Biochemist: The target is a core-binding (CB) domain-containing protein from Actinomycetes.

Target sequence: MFVAMVEGWETQQRARFLKADTIAARVALVRRLVEFSNQYPWQWRPAEVEAFFDHLRSGPRPIVVSTARGYQTTLRLFMEYVTDARYSWPMVCHQRFGQAPSQIFHEANTIVHVTEYEGQPHRRPLTYDEVQALFDAADARVGVIRSRGARVRWPRCGTPRC

Starting minibinder: DEDLDWMLRNIYKKIARLAAAGDKDMAEVAERIEEVLDAIKNGGLEDIIRAAKRAAATAEKYKDSSKLVANLHQNVKDAVRELELMQ

Folding the sequences together gives this model.
Amino acid sequence: MFVAMVEGWETQQRARFLKADTIAARVALVRRLVEFSNQYPWQWRPAEVEAFFDHLRSGPRPIVVSTARGYQTTLRLFMEYVTDARYSWPMVCHQRFGQAPSQIFHEANTIVHVTEYEGQPHRRPLTYDEVQALFDAADARVGVIRSRGARVRWPRCGTPRC
Amino acid sequence: DEDLDWMLRNIYKKIARLAAAGDKDMAEVAERIEEVLDAIKNGGLEDIIRAAKRAAATAEKYKDSSKLVANLHQNVKDAVRELELMQ
Repeated sequence: MFVAMVEGWETQQRARFLKADTIAARVALVRRLVEFSNQYPWQWRPAEVEAFFDHLRSGPRPIVVSTARGYQTTLRLFMEYVTDARYSWPMVCHQRFGQAPSQIFHEANTIVHVTEYEGQPHRRPLTYDEVQALFDAADARVGVIRSRGARVRWPRCGTPRC
Repeated sequence: DEDLDWMLRNIYKKIARLAAAGDKDMAEVAERIEEVLDAIKNGGLEDIIRAAKRAAATAEKYKDSSKLVANLHQNVKDAVRELELMQ
């Protein structure tokens, strides 16, 4: 069952045009957690992933935060896949093993992004220049706007107007 | 069976270290794992199921005192259920 679960996830990722090397690295990380925990994904609980990252940060070559964040994102996406009711995995795991996979990441065990301070970055007001930089980047090919006090920004092709 | 072989080799490495340190209960568990690994390599489906059921019975004796053995017990039970569906 675990091999089939991973193969289905590889197929889902290929349908989103992820590169083969990216997919292989993600699968390798899932296998590392299986090896660390001695458990299959339908047995995992938050304690397993918390122990895994504690282990990764405690060794002679501790993992850096940016890599740990990428690992958490990868494992969270895997758990989103195996817990998704649109796939058969929750039903089949429950029927065969009496356990269904559950999401193992939550806000208390996940690294916060710099731009998602304490959850959502919208809790910090953006400066006028930061707002304008966001619209300038988006406006490179599509524009709409407004917030700089009705300036040059919001036309429709590569130049702002509106 | 490739999943079972890989998982059992990973657990065996950990159990074998405990057995080498003098843990007689883990030595018994290690022998049962060796029987399953041998059946995967040299036996047929019925041999694998038989060895796996024996390993599950031995693991059950120690599962409450070792998380590693509890994980072994559950993984081998899950494998028996999958293998029996292939018959």

Structural biologist: Every structure and binding effect we discuss is computed rather than measured.

Biochemist: The first mutant is D78I+E82V. In binder helix 4, D78 hydrogen-bonds to target W42, E82 bonds to target M1's backbone and forms a salt bridge with R96, and both touch target F97. Is this predicted to make a weaker binder?

Structural biologist: Yes, a far weaker one by prediction, with no reliable bound arrangement. Hydrophobic side chains cannot replace those polar bonds, which probably matters, though the two mutations' effects can't be separated.

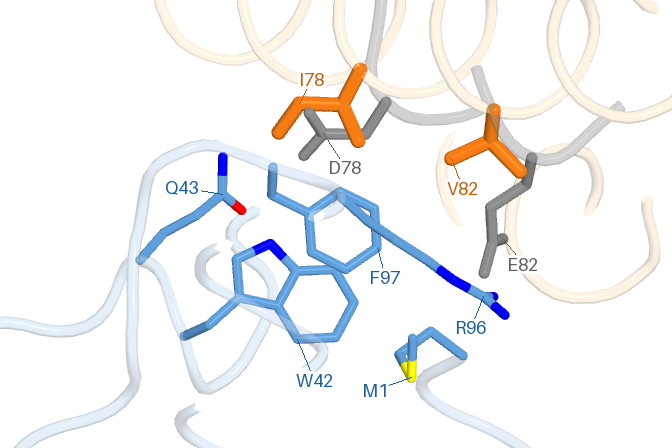
D78I+E82V near target M1, W42, R96 and F97, with old side chains gray, new ones orange and target residues blue. Only one of the repeated predictions is pictured each time, with dashes for its possible hydrogen bonds; the discussion ignores those that don't recur across predictions.

Biochemist: D78W+R81W replaces that same aspartate and binder R81, which hydrogen-bonds to the backbone of target R96. Briefly, how does binding change?

Structural biologist: It erodes sharply in the prediction, and the binder has no clear placement. Two bulky rings may be hard to fit where polar side chains made hydrogen bonds.

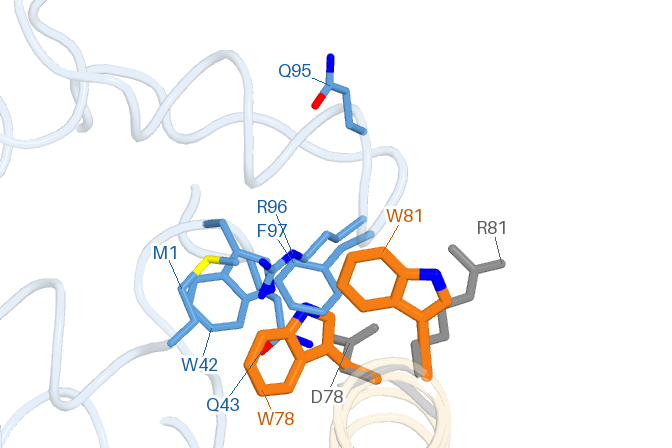
D78W+R81W laid onto the earlier pose, near target W42, R96 and F97.

Biochemist: In binder helix 1, W6 rests against target R31, V34 and E35. True or false: W6E changes binding very little.

Structural biologist: False; predicted binding deteriorates greatly, leaving no trustworthy complex. Glutamate likely gives up the ring's cover of target V34 while putting a negative charge beside target E35.

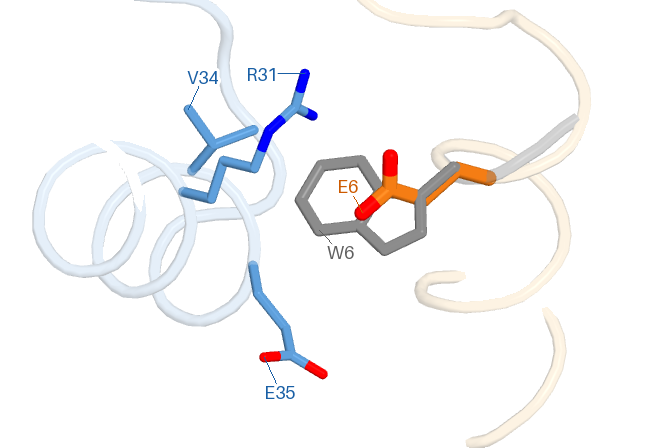
W6E laid onto the earlier pose, beside target R31, V34 and E35.

Biochemist: What consequence does replacing that same tryptophan with tyrosine, W6Y, have?

Structural biologist: Predicted binding becomes much stronger, making this the best design so far. Y6 lies against target F2, V34 and E35 and hydrogen-bonds to E35. Binder D3 trades packing against target V3 for M1 and Y40, while hydrogen bonds from binder N71 to target Q39 and binder D78 to target W42 disappear. Tyrosine probably suits this spot because it keeps an aromatic face while offering the target's carboxylate a hydroxyl.

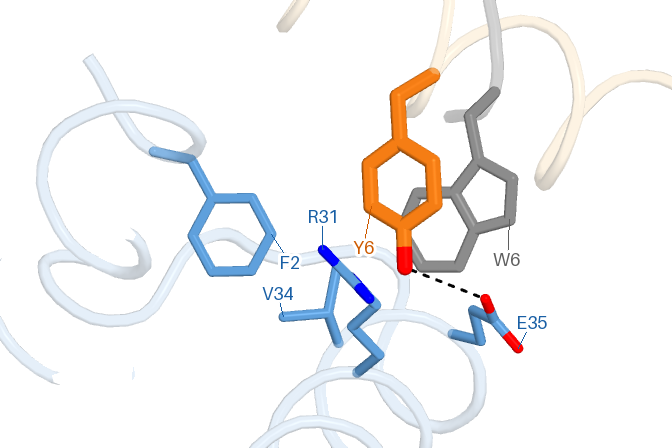
W6Y beside target F2, R31, V34 and E35.

Biochemist: Binder L4, in helix 1, only grazes target Y40. Is adding L4H predicted to give weaker binding than W6Y alone?

Structural biologist: Yes, weaker binding is predicted. H4 brushes target F97, and binder D1 gains a salt bridge with target R96. However, binder D3 loses its bond to target V3's backbone, and binder Y6 loses target F2 and V34. The helix seems to shift, sacrificing more than the salt bridge repays.

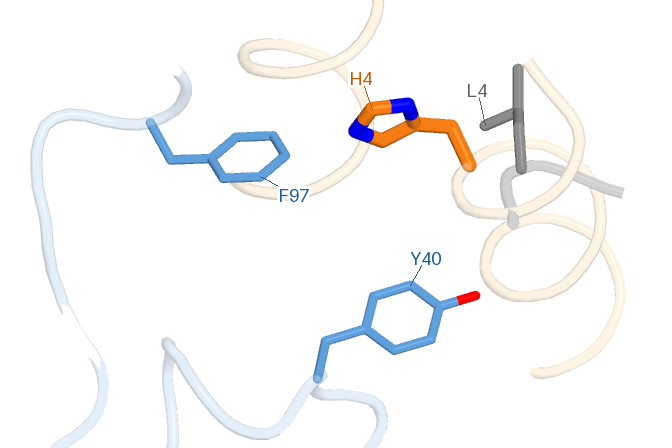
L4H with target Y40 and F97.

Biochemist: Binder A52, in helix 3, makes no lasting target contact. Would A52S be a gain or a loss?

Structural biologist: Neither; computed binding is about the same. Serine doesn't engage the target either, which probably explains it. We keep alanine.

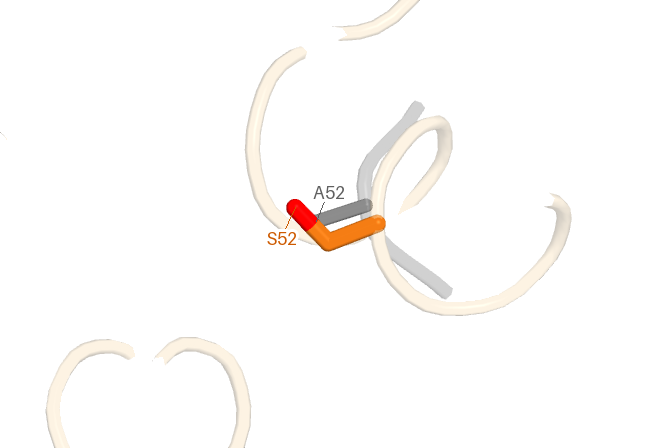
A52S, with no target residue close enough to draw.

Biochemist: K24P+A55V alters binder helices 2 and 3, at positions without persistent target contacts. Could you tell me whether it weakens predicted binding?

Structural biologist: It does, severely, in the prediction, and no convincing complex emerges. Contacts don't explain this. Either proline or the larger, branched valine might disturb the binder's fold.

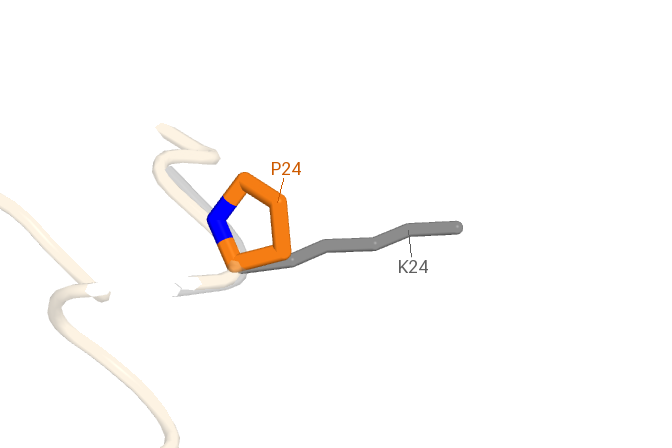
K24P laid onto the earlier pose, with no target residue near enough to show.

Biochemist: K24P+V36T+T58V combines that proline with mutations in binder helices 2 and 3, again outside the interface. What happens to binding?

Structural biologist: It gets a predicted boost, so all three join W6Y in the best design so far. None of the new residues holds onto the target, so any benefit is presumably indirect, and none can take sole credit. Since proline is tolerated here, A55V becomes the likelier culprit in the previous mutant.

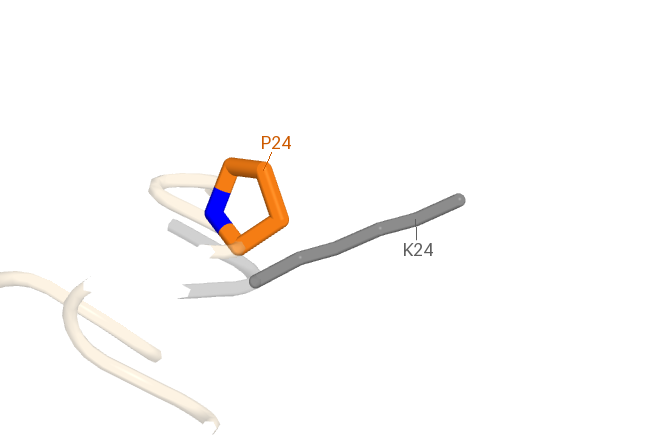
K24P, with no target residue within drawing range.

Biochemist: Binder M7 sits against target N38, Q39 and Y40. Binder Q74 skims target Q43, and binder R81 now only brushes target Q95, R96 and F97. True or false: M7L+Q74L+R81Q is expected to bind much like the best design so far.

Structural biologist: False; modelled binding deteriorates badly, with no dependable arrangement. M7 has the most contact to lose, and branched leucine may not fit where flexible methionine does, but the other mutations could contribute.

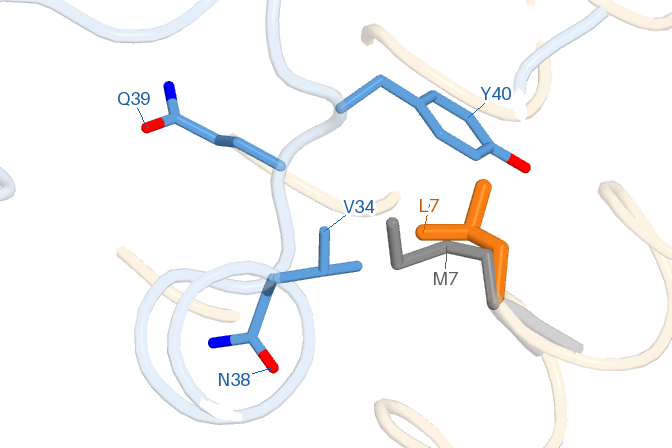
M7L laid onto the earlier pose, near target N38, Q39 and Y40.

Biochemist: Binder D3 hydrogen-bonds to the backbone of target M1, F2 and V3, nestles against M1, F2 and Y40, and bonds to Y40 through its own backbone. What does D3Y do to binding?

Structural biologist: Binding is predicted to become far weaker, and the binder's position is uncertain. A small carboxylate suits the exposed backbone NH groups at the start of the target chain. Tyrosine is probably too large and cannot reproduce that network.

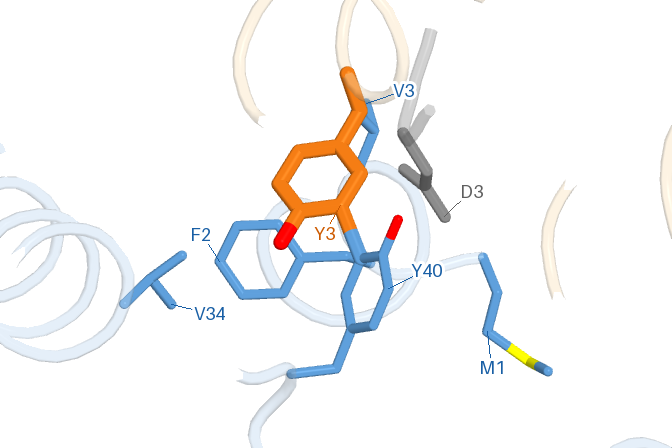
D3Y among target M1, F2, V3 and Y40.

Biochemist: Binder N71 bonds to target S37's backbone and contacts N38, while binder E2 lightly touches target V3 and binder R81 remains peripheral. Is E2V+N71T+R81E expected to bind less well than the best design so far?

Structural biologist: Yes, much weaker binding is predicted, without a credible complex. Threonine may be too short to make asparagine's backbone bond, though the two charge changes could also matter.

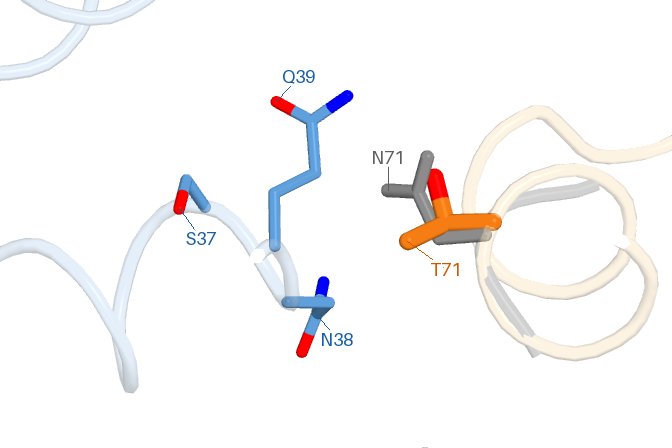
N71T laid onto the earlier pose, beside target S37, N38 and Q39.

Biochemist: In helix 1, binder N10 leans on target E35 and hydrogen-bonds to its backbone and to target N38. Is N10D a gain or a loss?

Structural biologist: A large predicted loss, with no settled binding mode. Aspartate has nearly the same shape, so chemistry is the likely cause: it lacks the amide's hydrogen-bond donor and brings negative charge up against target E35.

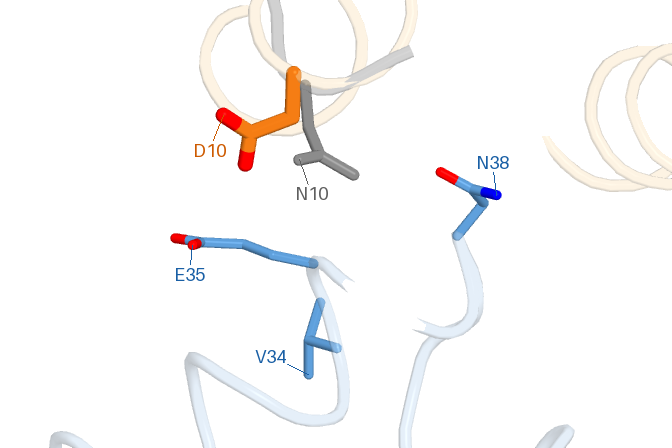
N10D laid onto the earlier pose, near target V34, E35 and N38.

Biochemist: Binder E2 grazes target V3, binder Y6 engages target F2, V34 and E35, and binder L72 has no regular target partner. I wonder whether E2K+Y6M+L72A is predicted to make a weaker binder.

Structural biologist: Yes, far weaker as modelled, and new contacts can't be assigned. Methionine has neither tyrosine's ring nor its hydroxyl, a plausible cause, but the charge reversal or the loss of leucine's bulk in helix 4 may share the blame.

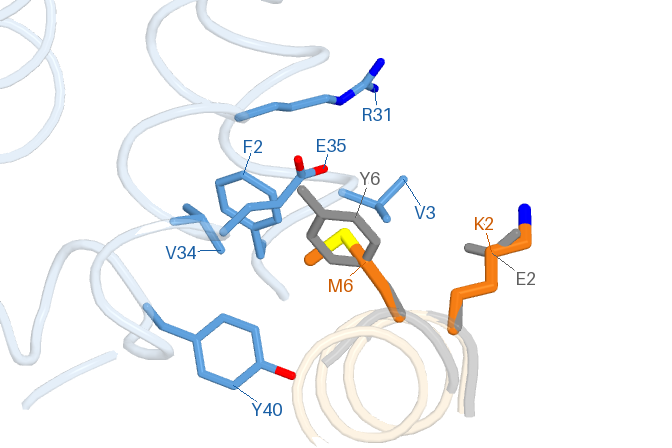
E2K+Y6M laid onto the earlier pose, near target F2, V3, V34 and E35.

Biochemist: D3M+N10F+N71T replaces binder residues that bond to the target backbone at M1 through V3, at E35 and at S37, respectively. Explain briefly how binding changes.

Structural biologist: Predicted binding erodes drastically, with no well-defined complex. Methionine and phenylalanine can't make the original side-chain hydrogen bonds. That fits the single mutations at binder positions 3 and 10, although this mutant isolates nothing.

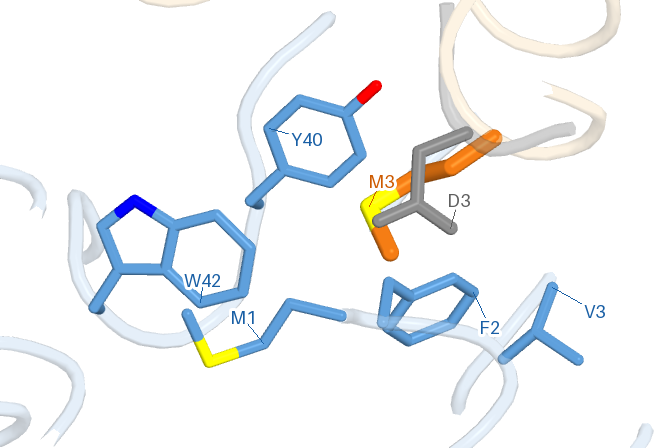
D3M laid onto the earlier pose, near target M1, F2, V3 and Y40.

Biochemist: Binder E82 lies against target R96 and F97 and pairs its charge with R96, while binder R81 only skims that patch. True or false: R81W+E82Y makes little difference.

Structural biologist: False; computed binding falls steeply, and no placement is convincing. Losing the salt bridge may hurt, as may crowding two large rings onto this edge of the interface.

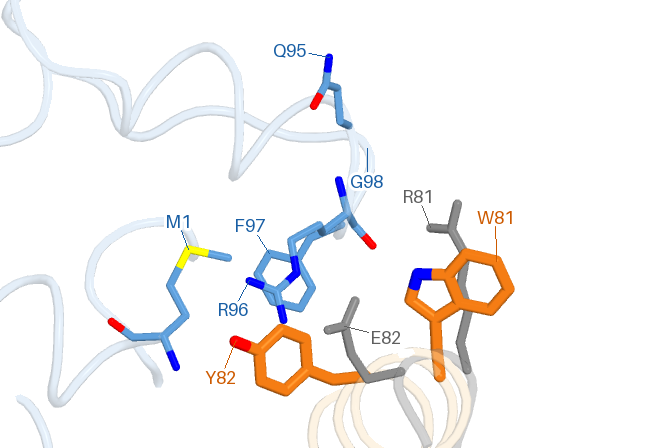
R81W+E82Y laid onto the earlier pose, near target Q95, R96 and F97.

Biochemist: K14E+R81N+E82M changes those same two residues plus binder K14, which hydrogen-bonds to target N38 and the backbone of E35. What is the consequence?

Structural biologist: Expected binding becomes far weaker, with no reliable structure for the complex. Glutamate can't donate lysine's hydrogen bonds and may repel target E35, while methionine can't form a salt bridge with target R96. Either could contribute.

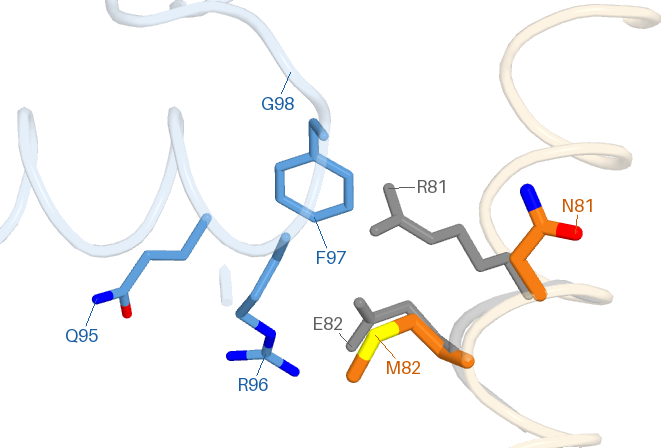
R81N+E82M laid onto the earlier pose, beside target Q95, R96 and F97.

Biochemist: Binder I15 in helix 1 and M86 in helix 4 have no consistent target contacts. Would I15V+M86Q be expected to bind less well than the best design so far?

Structural biologist: No; better binding is predicted, and both mutations are kept. Neither new residue steadily touches the target, so the contacts offer no explanation, and I can't say which mutation helps.

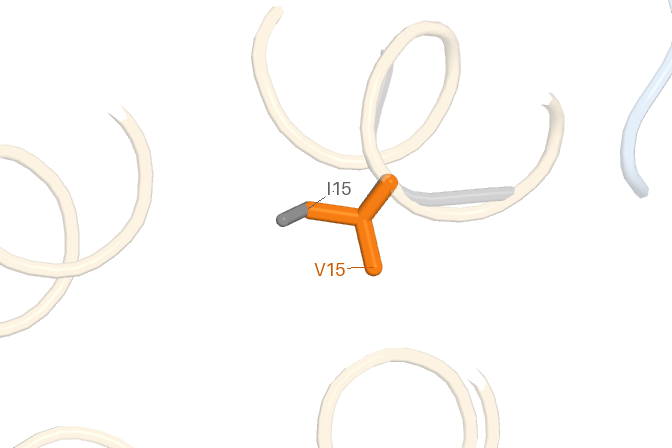
I15V with the old binder laid onto the new pose and no target residue close enough to draw.

Biochemist: Which design comes out best overall?

Structural biologist: The one carrying W6Y+I15V+K24P+V36T+T58V+M86Q, which is predicted to bind far better than the starting design, with a confidently modelled interface.

Its sequence is: DEDLDYMLRNIYKKVARLAAAGDPDMAEVAERIEETLDAIKNGGLEDIIRAAKRAAAVAEKYKDSSKLVANLHQNVKDAVRELELQQ

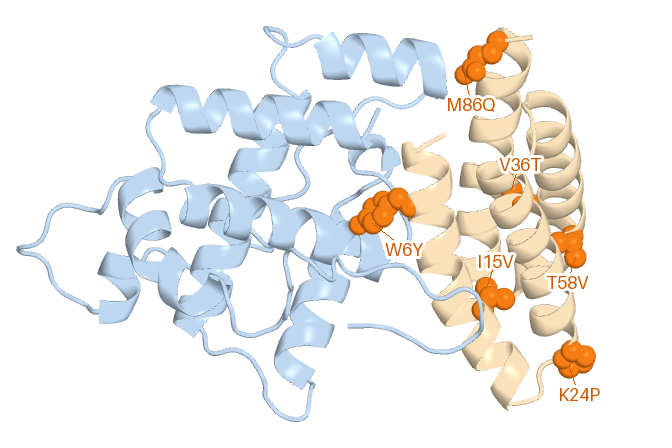
The whole final complex, with the target pale blue, the binder pale orange and side chains that differ from the start as orange spheres.

Biochemist: So what does this target want from a binder?

Structural biologist: The predictions favor an interface carried by binder helices 1 and 4. On helix 1, they favor a small acidic residue, D3, against the backbone of target M1 to V3, and an aromatic ring with a hydroxyl, Y6, against target F2, V34 and E35. Binder N10 and K14 supply hydrogen-bond donors to target E35's backbone and N38, while binder M7 and I11 provide nonpolar packing around target N38.

On helix 4, the favored design keeps amides at N71 and N75 for the backbone of target S37 and N38, a positive K67 for target E48, and acidic D78 and E82 by the target's R96 and F97 patch. Those preferences are less certain, since none of these binder positions is mutated alone, and the same holds for M7, I11 and K14.

The predictions argue against acids at binder positions 6 and 10, near target E35, against a bulky ring at position 3, and against hydrophobic pairs among positions 78, 81 and 82. Mutations outside the interface can help or harm, so they are best explored with the hydrogen bonds to the target's backbone left intact.